User: The target is a SnoaL-like domain-containing protein from Cytophagales: MDSYQAKKLVTDYIEAYNRFDVAGMMAPLHDEVTFRNVAGGEVSLTTHGKAEFQAQAEQAKQYFSQREQRVTDWQIADNRVEVLIDYSAVAAMDFPNGLKTGDTLQLQGKSVFQFADGKIIAIDDIS

The starting design is a 68-residue minibinder: QRDPNFKASITMSADNARKIYEEMREKYGFPDELELEFLEDGRGRLVFYNGLMYFAILFDIIEYFRNQ

Co-folded model of the target and the binder:
């Protein structure tokens, strides 16, 4: 897969995320996509396939009234894209952890994308 | 912005920020990885740096939902 195509898939995914558009997030995904959240070197969550991803993505729409992944750096290699993300969001609900409706958060993170059959097959969100 | 170890911040009411700050320090003892500041508009801001275990657990939950 050439780098232009890989970058377009990732851009489409991130822009859809920022629009709360789950169908748009799924369009660039492989049927067997895996999603992993990695924190402190440990995988804390994994989904397998589009159905599990879709269920989690639809649920997540209720947590924030505004959300944005802003890419600050691209590292594009053969079959792999890494992005540095400045994330910002506004809470739409009260969370058990003390975050309340209207509170804001800012986070610096990284996402790693891998590809197969012209689609995103793996997403690792690392913090 | 001035610290390369910055990981995250949460802006909230001053009372809630103070409460959470005190709870985290009392429970987990993070002398260097958590800061509390007060903004000019009267709100509080919790700033989290790399290596803060309690924040890492908390942000795993938030980041999990961010990346669906």
């Amino acid at each position: 897969m050439d780098s232009y195509q890989a970058k377009k898939l990732v851009t489409d995914y991130i822009e859809a995320y920022n629009r709360f558009d789950v169908a748009g997030m799924m369009a660039p995904l492989h049927d067997e996509v895996t999603f992993r959240n990695v924190a402190g070197g440990e995988v804390s969550l994994t989904t397998h396939g589009k159905a599990e991803f879709q269920a989690q993505a639809e649920q997540a729409k209720q947590y924030f009234s505004q959300r944005e992944q802003r890419v600050t750096d691209w590292q594009i290699a053969d079959n792999r894209v890494e992005v540095l993300i400045d994330y910002s969001a506004v809470a739409a609900m009260d969370f058990p952890n003390g975050l309340k409706t209207g509170d804001t958060l800012q986070l610096q993170g990284k996402s790693v994308f891998q590809f197969a059959d012209g689609k995103i097959i793996a997403i690792d969100d690392i913090s | 912005q001035r610290d390369p170890n910055f990981k995250a911040s949460i802006t909230m009411s001053a009372d809630n920020a103070r409460k959470i700050y005190e709870e985290m320090r009392e429970k987990y003892g993070f002398p260097d990885e958590l800061e509390l500041e007060f903004l000019e508009d009267g709100r509080g801001r919790l700033v989290f740096y790399n290596g803060l275990m309690y924040f890492a657990i908390l942000f795993d939950i938030i980041e999990y939902f961010r990346n669906q």

How does it sit?

Expert: Every structure and outcome here is computed, not measured. The binder's first strand pairs with a target strand, with backbone hydrogen bonds from Lys7, Ser9 and Thr11 to target Gln108, Gln106 and Thr104. Its first helix meets the target loop at Gly98, and its tail rests on a target helix.

User: The first mutation in the binder is isoleucine 20 to tyrosine. Ile20, in the first helix, lies against target Gly98. Is this mutant predicted to bind better?

Expert: No, worse. It has no reliable pose, perhaps because the larger ring fits poorly against the loop.

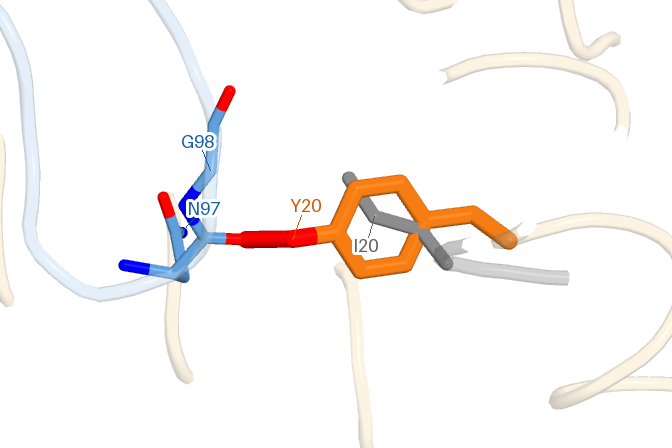
Isoleucine 20 to tyrosine near target Asn97 and Gly98, with the old side chain gray, the new orange and target residues blue. The close-ups each come from a single predicted structure, whose polar contacts are dashed; the text follows the consensus of the predictions, so the two can differ.

User: Lys7 pairs with target Gln108, while Asn67 in the tail has no stable contact. Do lysine 7 to leucine and asparagine 67 to arginine make the binder less effective?

Expert: Yes, it is predicted to be less effective. The model cannot place it confidently, and either mutation could be responsible.

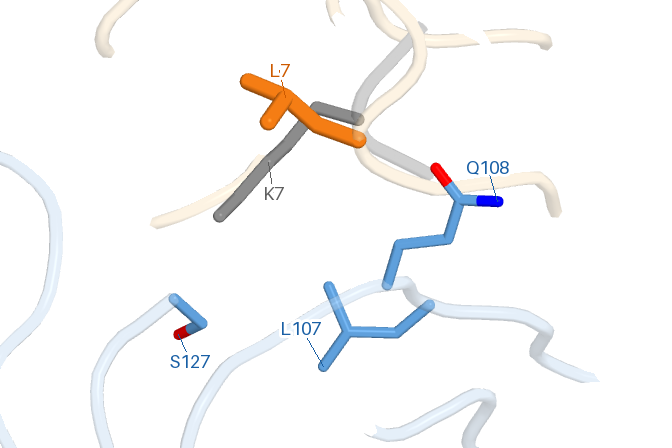
Lysine 7 to leucine near target Leu107, Gln108 and Ser127.

User: Are lysine 7 to aspartate and glutamate 63 to aspartate bad news? Glu63, in the second helix, has no regular target partner.

Expert: Yes, predicted binding suffers, and the pose is uncertain. Aspartate tends to suit strands and helices poorly, which could matter at either position.

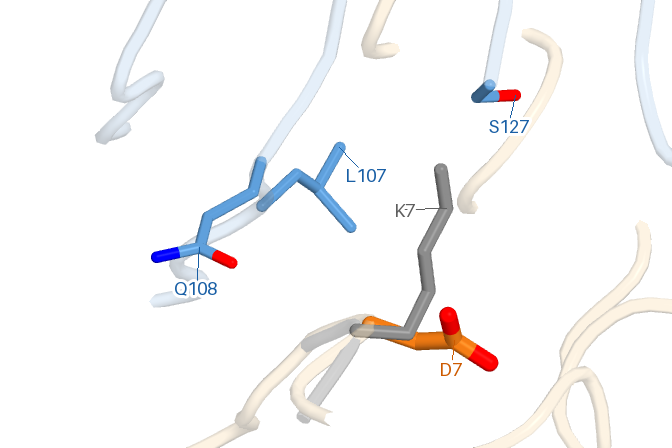
Lysine 7 to aspartate near target Leu107, Gln108 and Ser127.

User: Are lysine 7 to valine and glutamine 68 to serine predicted to improve things? Gln68 rests on target Gln56 and Ala60.

Expert: No, the prediction is comparable. Val7 keeps the backbone bond, plausibly because valine favors strands. The binder shifts: Ser68 meets target Tyr17, Ile62 gains target Ala39, and Phe65 leaves target Tyr63.

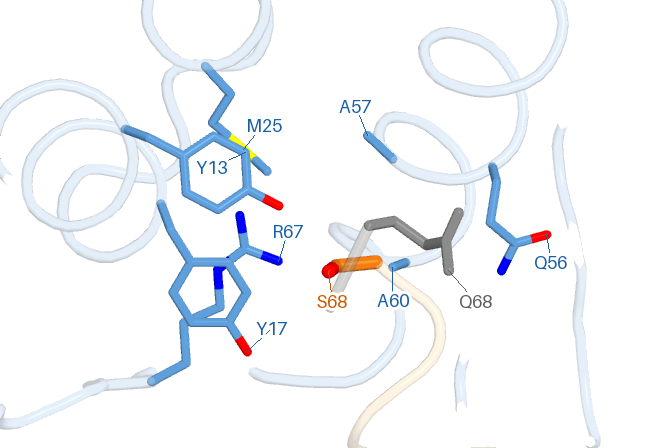
Glutamine 68 to serine near target Tyr17, Gln56 and Ala60.

User: Asn16 hydrogen-bonds to the target's Gly98 backbone, and Asp60 in the second helix has no steady contact. Do asparagine 16 to histidine and aspartate 60 to glutamate weaken binding?

Expert: Yes, greatly, in the prediction. No dependable pose emerges. Losing the asparagine's bond may contribute, but the mutations are not separated here.

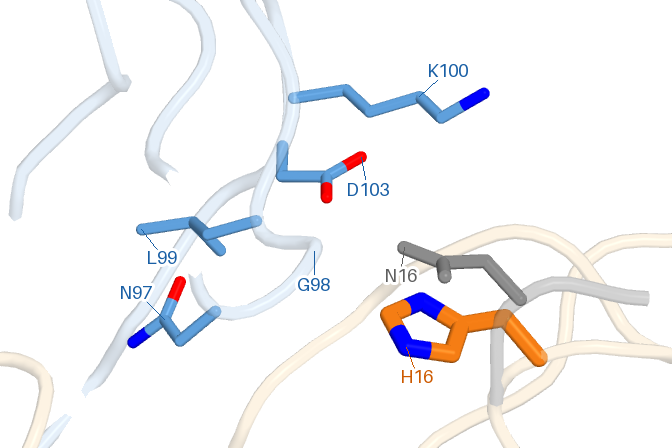
Asparagine 16 to histidine near target Gly98, Lys100 and Asp103.

User: Is arginine 45 to tyrosine bad news? Arg45, in the third strand, only grazes target Gln106.

Expert: Yes, predicted binding falls sharply, with no trustworthy pose. So faint a contact does not explain this.

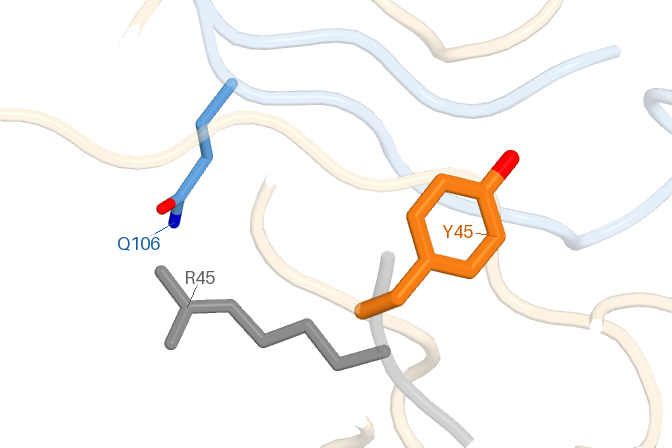
Arginine 45 to tyrosine near target Gln106, with the mutant overlaid on the parent's pose.

User: Leu58, in the second helix, makes no lasting target contact. Is leucine 58 to tryptophan predicted to be better?

Expert: No, about the same. Trp58 just brushes target Asn97, so its bulk apparently adds little.

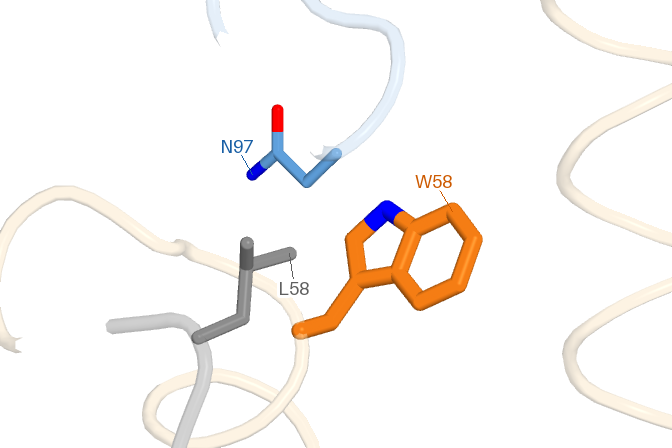
Leucine 58 to tryptophan near target Asn97.

User: Met12 lies against target Asp103, and Gln68 against target Gln56 and Ala60. Do methionine 12 to phenylalanine and glutamine 68 to methionine reduce binding?

Expert: Yes, the predicted loss is large, and the placement is unreliable. A rigid ring might crowd the strand's end, though losing the tail's amide could also matter.

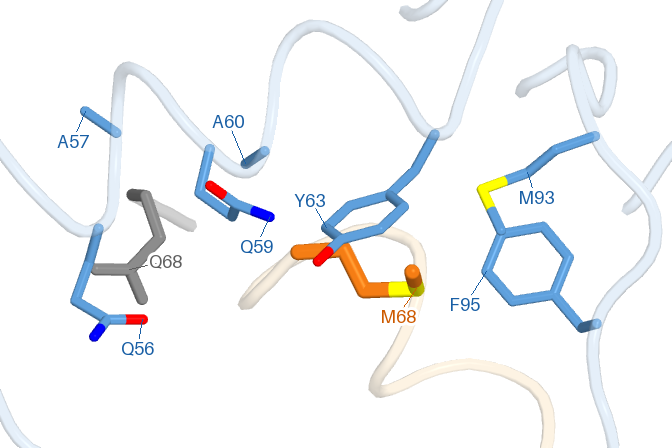
Glutamine 68 to methionine near target Gln56, Ala60 and Tyr63, with the mutant overlaid on the parent's pose.

User: At the uncommitted Leu58 and the helix-touching Gln68, are leucine 58 to glycine and glutamine 68 to lysine bad news?

Expert: No, neutral in the prediction. Neither new residue holds a target contact. The binder moves, with Ile62 reaching target Phe95 as Phe65 leaves target Tyr63, possibly an even trade. The starting design remains the parent sequence.

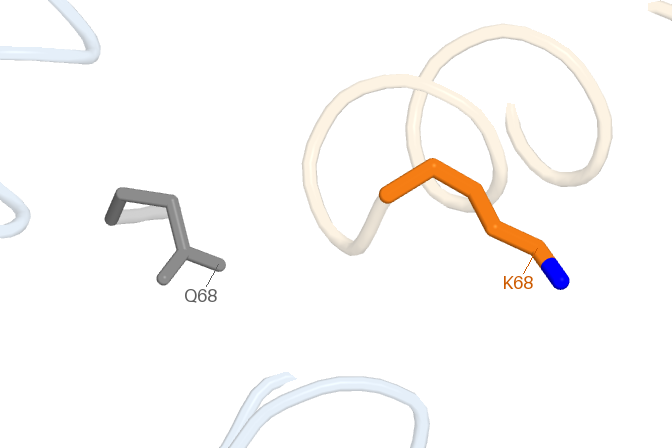
Glutamine 68 to lysine, with the parent overlaid on the new pose and no target residue close enough to draw.

User: Phe55 and Ile57, in the second helix, lack steady target contacts. Are phenylalanine 55 to tyrosine and isoleucine 57 to tyrosine predicted to give a better binder?

Expert: Yes, far better, and this becomes the parent sequence. In a shifted pose, Tyr55 sits on target Gly40, while Tyr57 lies against target Asn97 and hydrogen-bonds to it, including through backbone. Tyrosine's broad ring and polar tip probably suit these exposed loops, though the credit belongs to the pair.

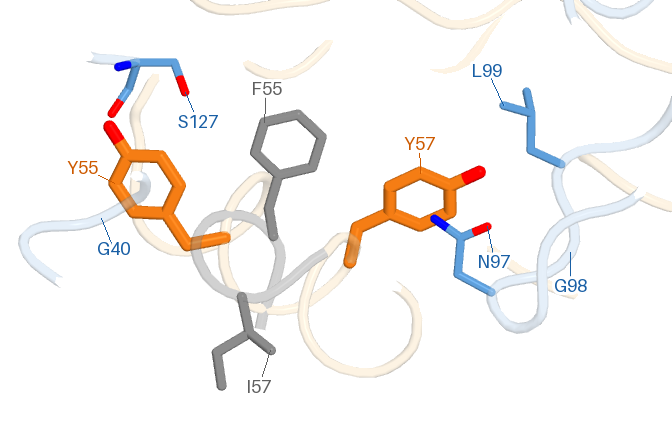
Phenylalanine 55 to tyrosine and isoleucine 57 to tyrosine near target Gly40 and Asn97.

User: Leu58 now skims target Ala39 and Asn97. Does leucine 58 to methionine make the binder less effective?

Expert: No, it is predicted to be more effective, and joins the parent sequence. Met58 only brushes target Asn97, while Ser9 loses a hydrogen bond to target Gln106 and Tyr57 one to target Asn97. The contacts do not explain the gain.

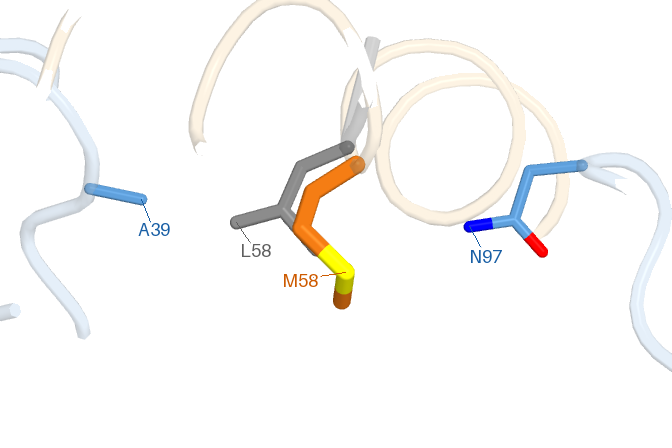
Leucine 58 to methionine near target Ala39 and Asn97.

User: Ser9 pairs with target Gln106. Tyr55 covers target Ala39 and Gly40 and hydrogen-bonds to target Glu42. Are serine 9 to glutamate and tyrosine 55 to arginine bad news?

Expert: Yes, predicted binding drops. Glu9 keeps the backbone pairing and Arg55 the packing, but the bond to target Glu42 goes despite the opposite charges. Phe6 and Lys7 lose their hold on target Gln108, and Lys7 on target Leu107, suggesting a loosened strand.

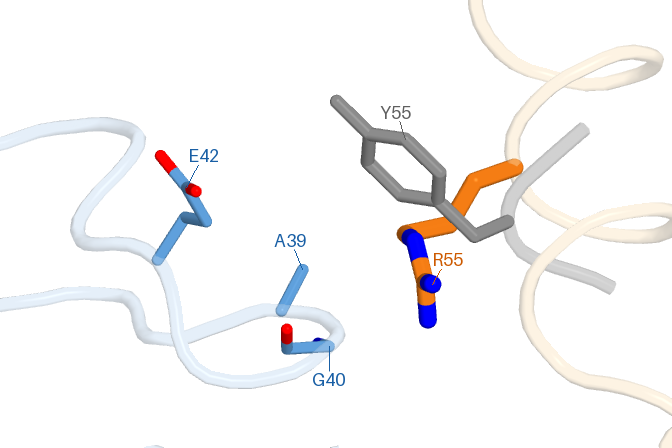
Tyrosine 55 to arginine near target Ala39, Gly40 and Glu42.

User: Phe38, in the second strand, has no regular target partner. Is phenylalanine 38 to tyrosine predicted to be better?

Expert: No, comparable, probably because Tyr38 also stays clear of the target. Elsewhere, Tyr64 gains target Met93 and Gln68 bonds to target Gln59, while Lys7 loses a bond to the target's Gln108 backbone.

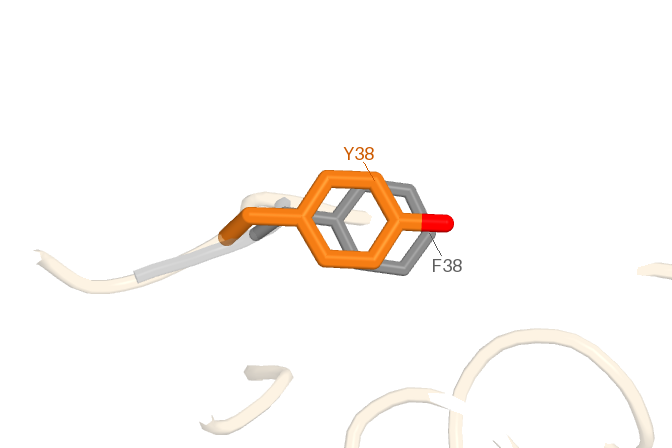
Phenylalanine 38 to tyrosine, with no target residue close enough to draw.

User: Lys19 in the first helix has no stable contact, and Asp60 now nestles against target Pro96 and Asn97. Do lysine 19 to arginine and aspartate 60 to glutamate weaken binding?

Expert: Yes, severely, in the prediction. Arg19 grazes target Gly98, and Glu60 keeps target Pro96 but loses Asn97. Phe6 slides from target Gln108 to Leu107, and Lys7 loses contacts with both. Both Glu60 mutants fare badly, hinting that the shorter acid fits better, but each carries another mutation.

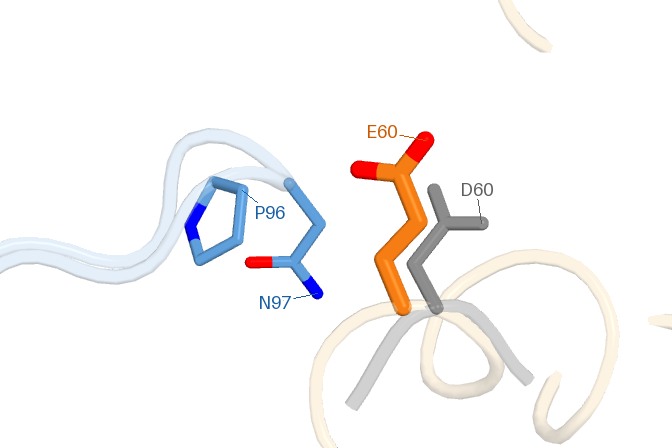
Aspartate 60 to glutamate near target Pro96 and Asn97.

User: Ile10 touches target Leu105, and Phe65 touches target Tyr63 and Phe95. Are isoleucine 10 to valine and phenylalanine 65 to leucine bad news?

Expert: No, good news: predicted binding rises, and both enter the parent sequence. The pose shifts, with Val10 contacting target Leu99 and Leu105, and Leu65 lightly touching target Phe64, Leu105 and Leu107. Ile62 gains target Ala39, though Lys7 leaves target Leu107 and Arg66 loses a salt bridge to target Glu42. Smaller side chains may seat better on this hydrophobic patch.

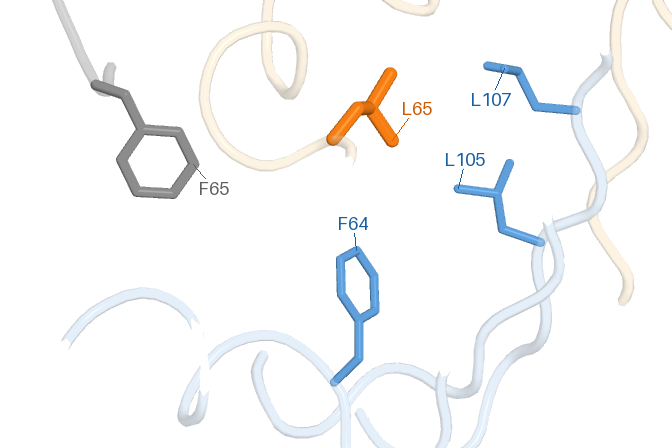
Phenylalanine 65 to leucine near target Phe64, Leu105 and Leu107, with the parent overlaid on the new pose.

User: Tyr57 lies against target Asn97, with a backbone hydrogen bond to it. Is tyrosine 57 to serine predicted to be better?

Expert: No, far worse. Ser57 holds no target contact, Tyr55 leaves target Gly40, and Ile62 leaves target Ala39. Serine keeps a hydroxyl, so the ring's size and reach probably anchor this helix.

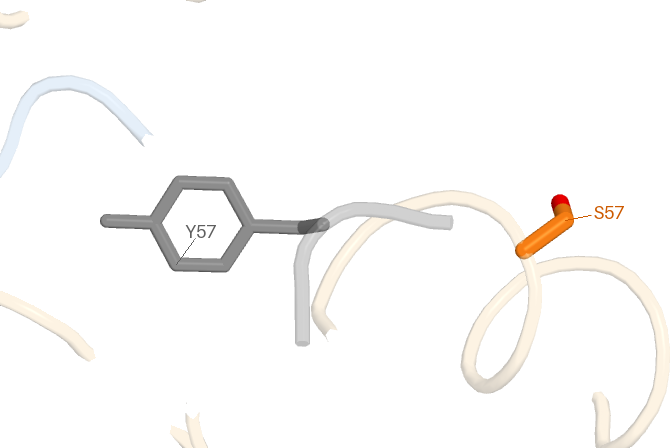
Tyrosine 57 to serine, with the parent overlaid on the new pose and no target residue close enough to draw.

User: Asn16 still bonds to the target's Gly98 backbone. Does asparagine 16 to histidine alone make the binder less effective?

Expert: Yes, predicted binding is weaker. His16 touches target Gly98 and Lys100 without that bond, and Ile20 comes off target Gly98. The compact amide likely holds the first helix against the loop.

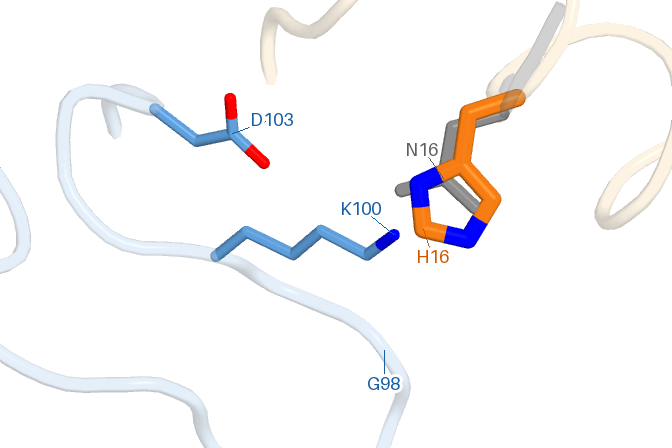
Asparagine 16 to histidine near target Gly98, Lys100 and Asp103.

User: Which design is best overall?

Expert: The one carrying Val10, Tyr55, Tyr57, Met58 and Leu65, with a confidently modelled interface and far better predicted binding than the start: QRDPNFKASVTMSADNARKIYEEMREKYGFPDELELEFLEDGRGRLVFYNGLMYYAYMFDIIEYLRNQ

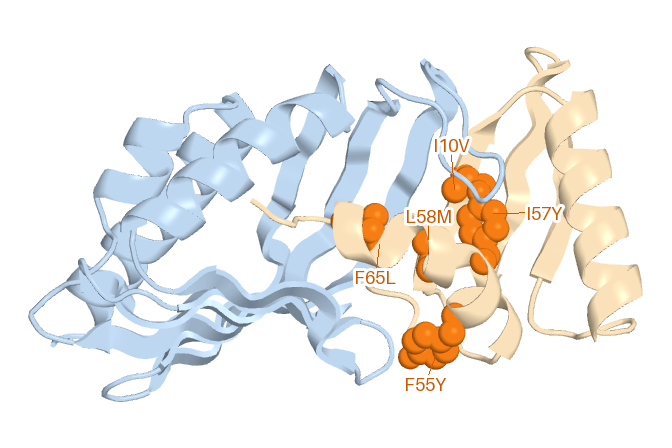
The final complex, with the target pale blue, the binder pale orange and side chains that differ from the start as orange spheres.

User: What does this target want from a binder?

Expert: The predictions favor backbone pairing from binder positions 7, 9 and 11 to the target strand spanning Thr104 to Gln108. At the target loop from Phe95 to Gly98, they favor a large ring at 57, a small hydrogen-bonding amide at 16 and isoleucine at 20, with Asp60 and Ile61 alongside.

Tyrosine at 55 by target Gly40 and modest aliphatic side chains at 10 and 65 are favored too, though only within paired mutations. Methionine is preferred at 58, for unclear reasons. In the final model, the binder's tail also contributes, with Arg66 bonding to target Lys110 and Ser111 and Gln68 resting on target Phe53 and Gln56.

The predictions argue against serine at 57, histidine at 16 and tyrosine at 20 or 45, and less certainly against glutamate at 60.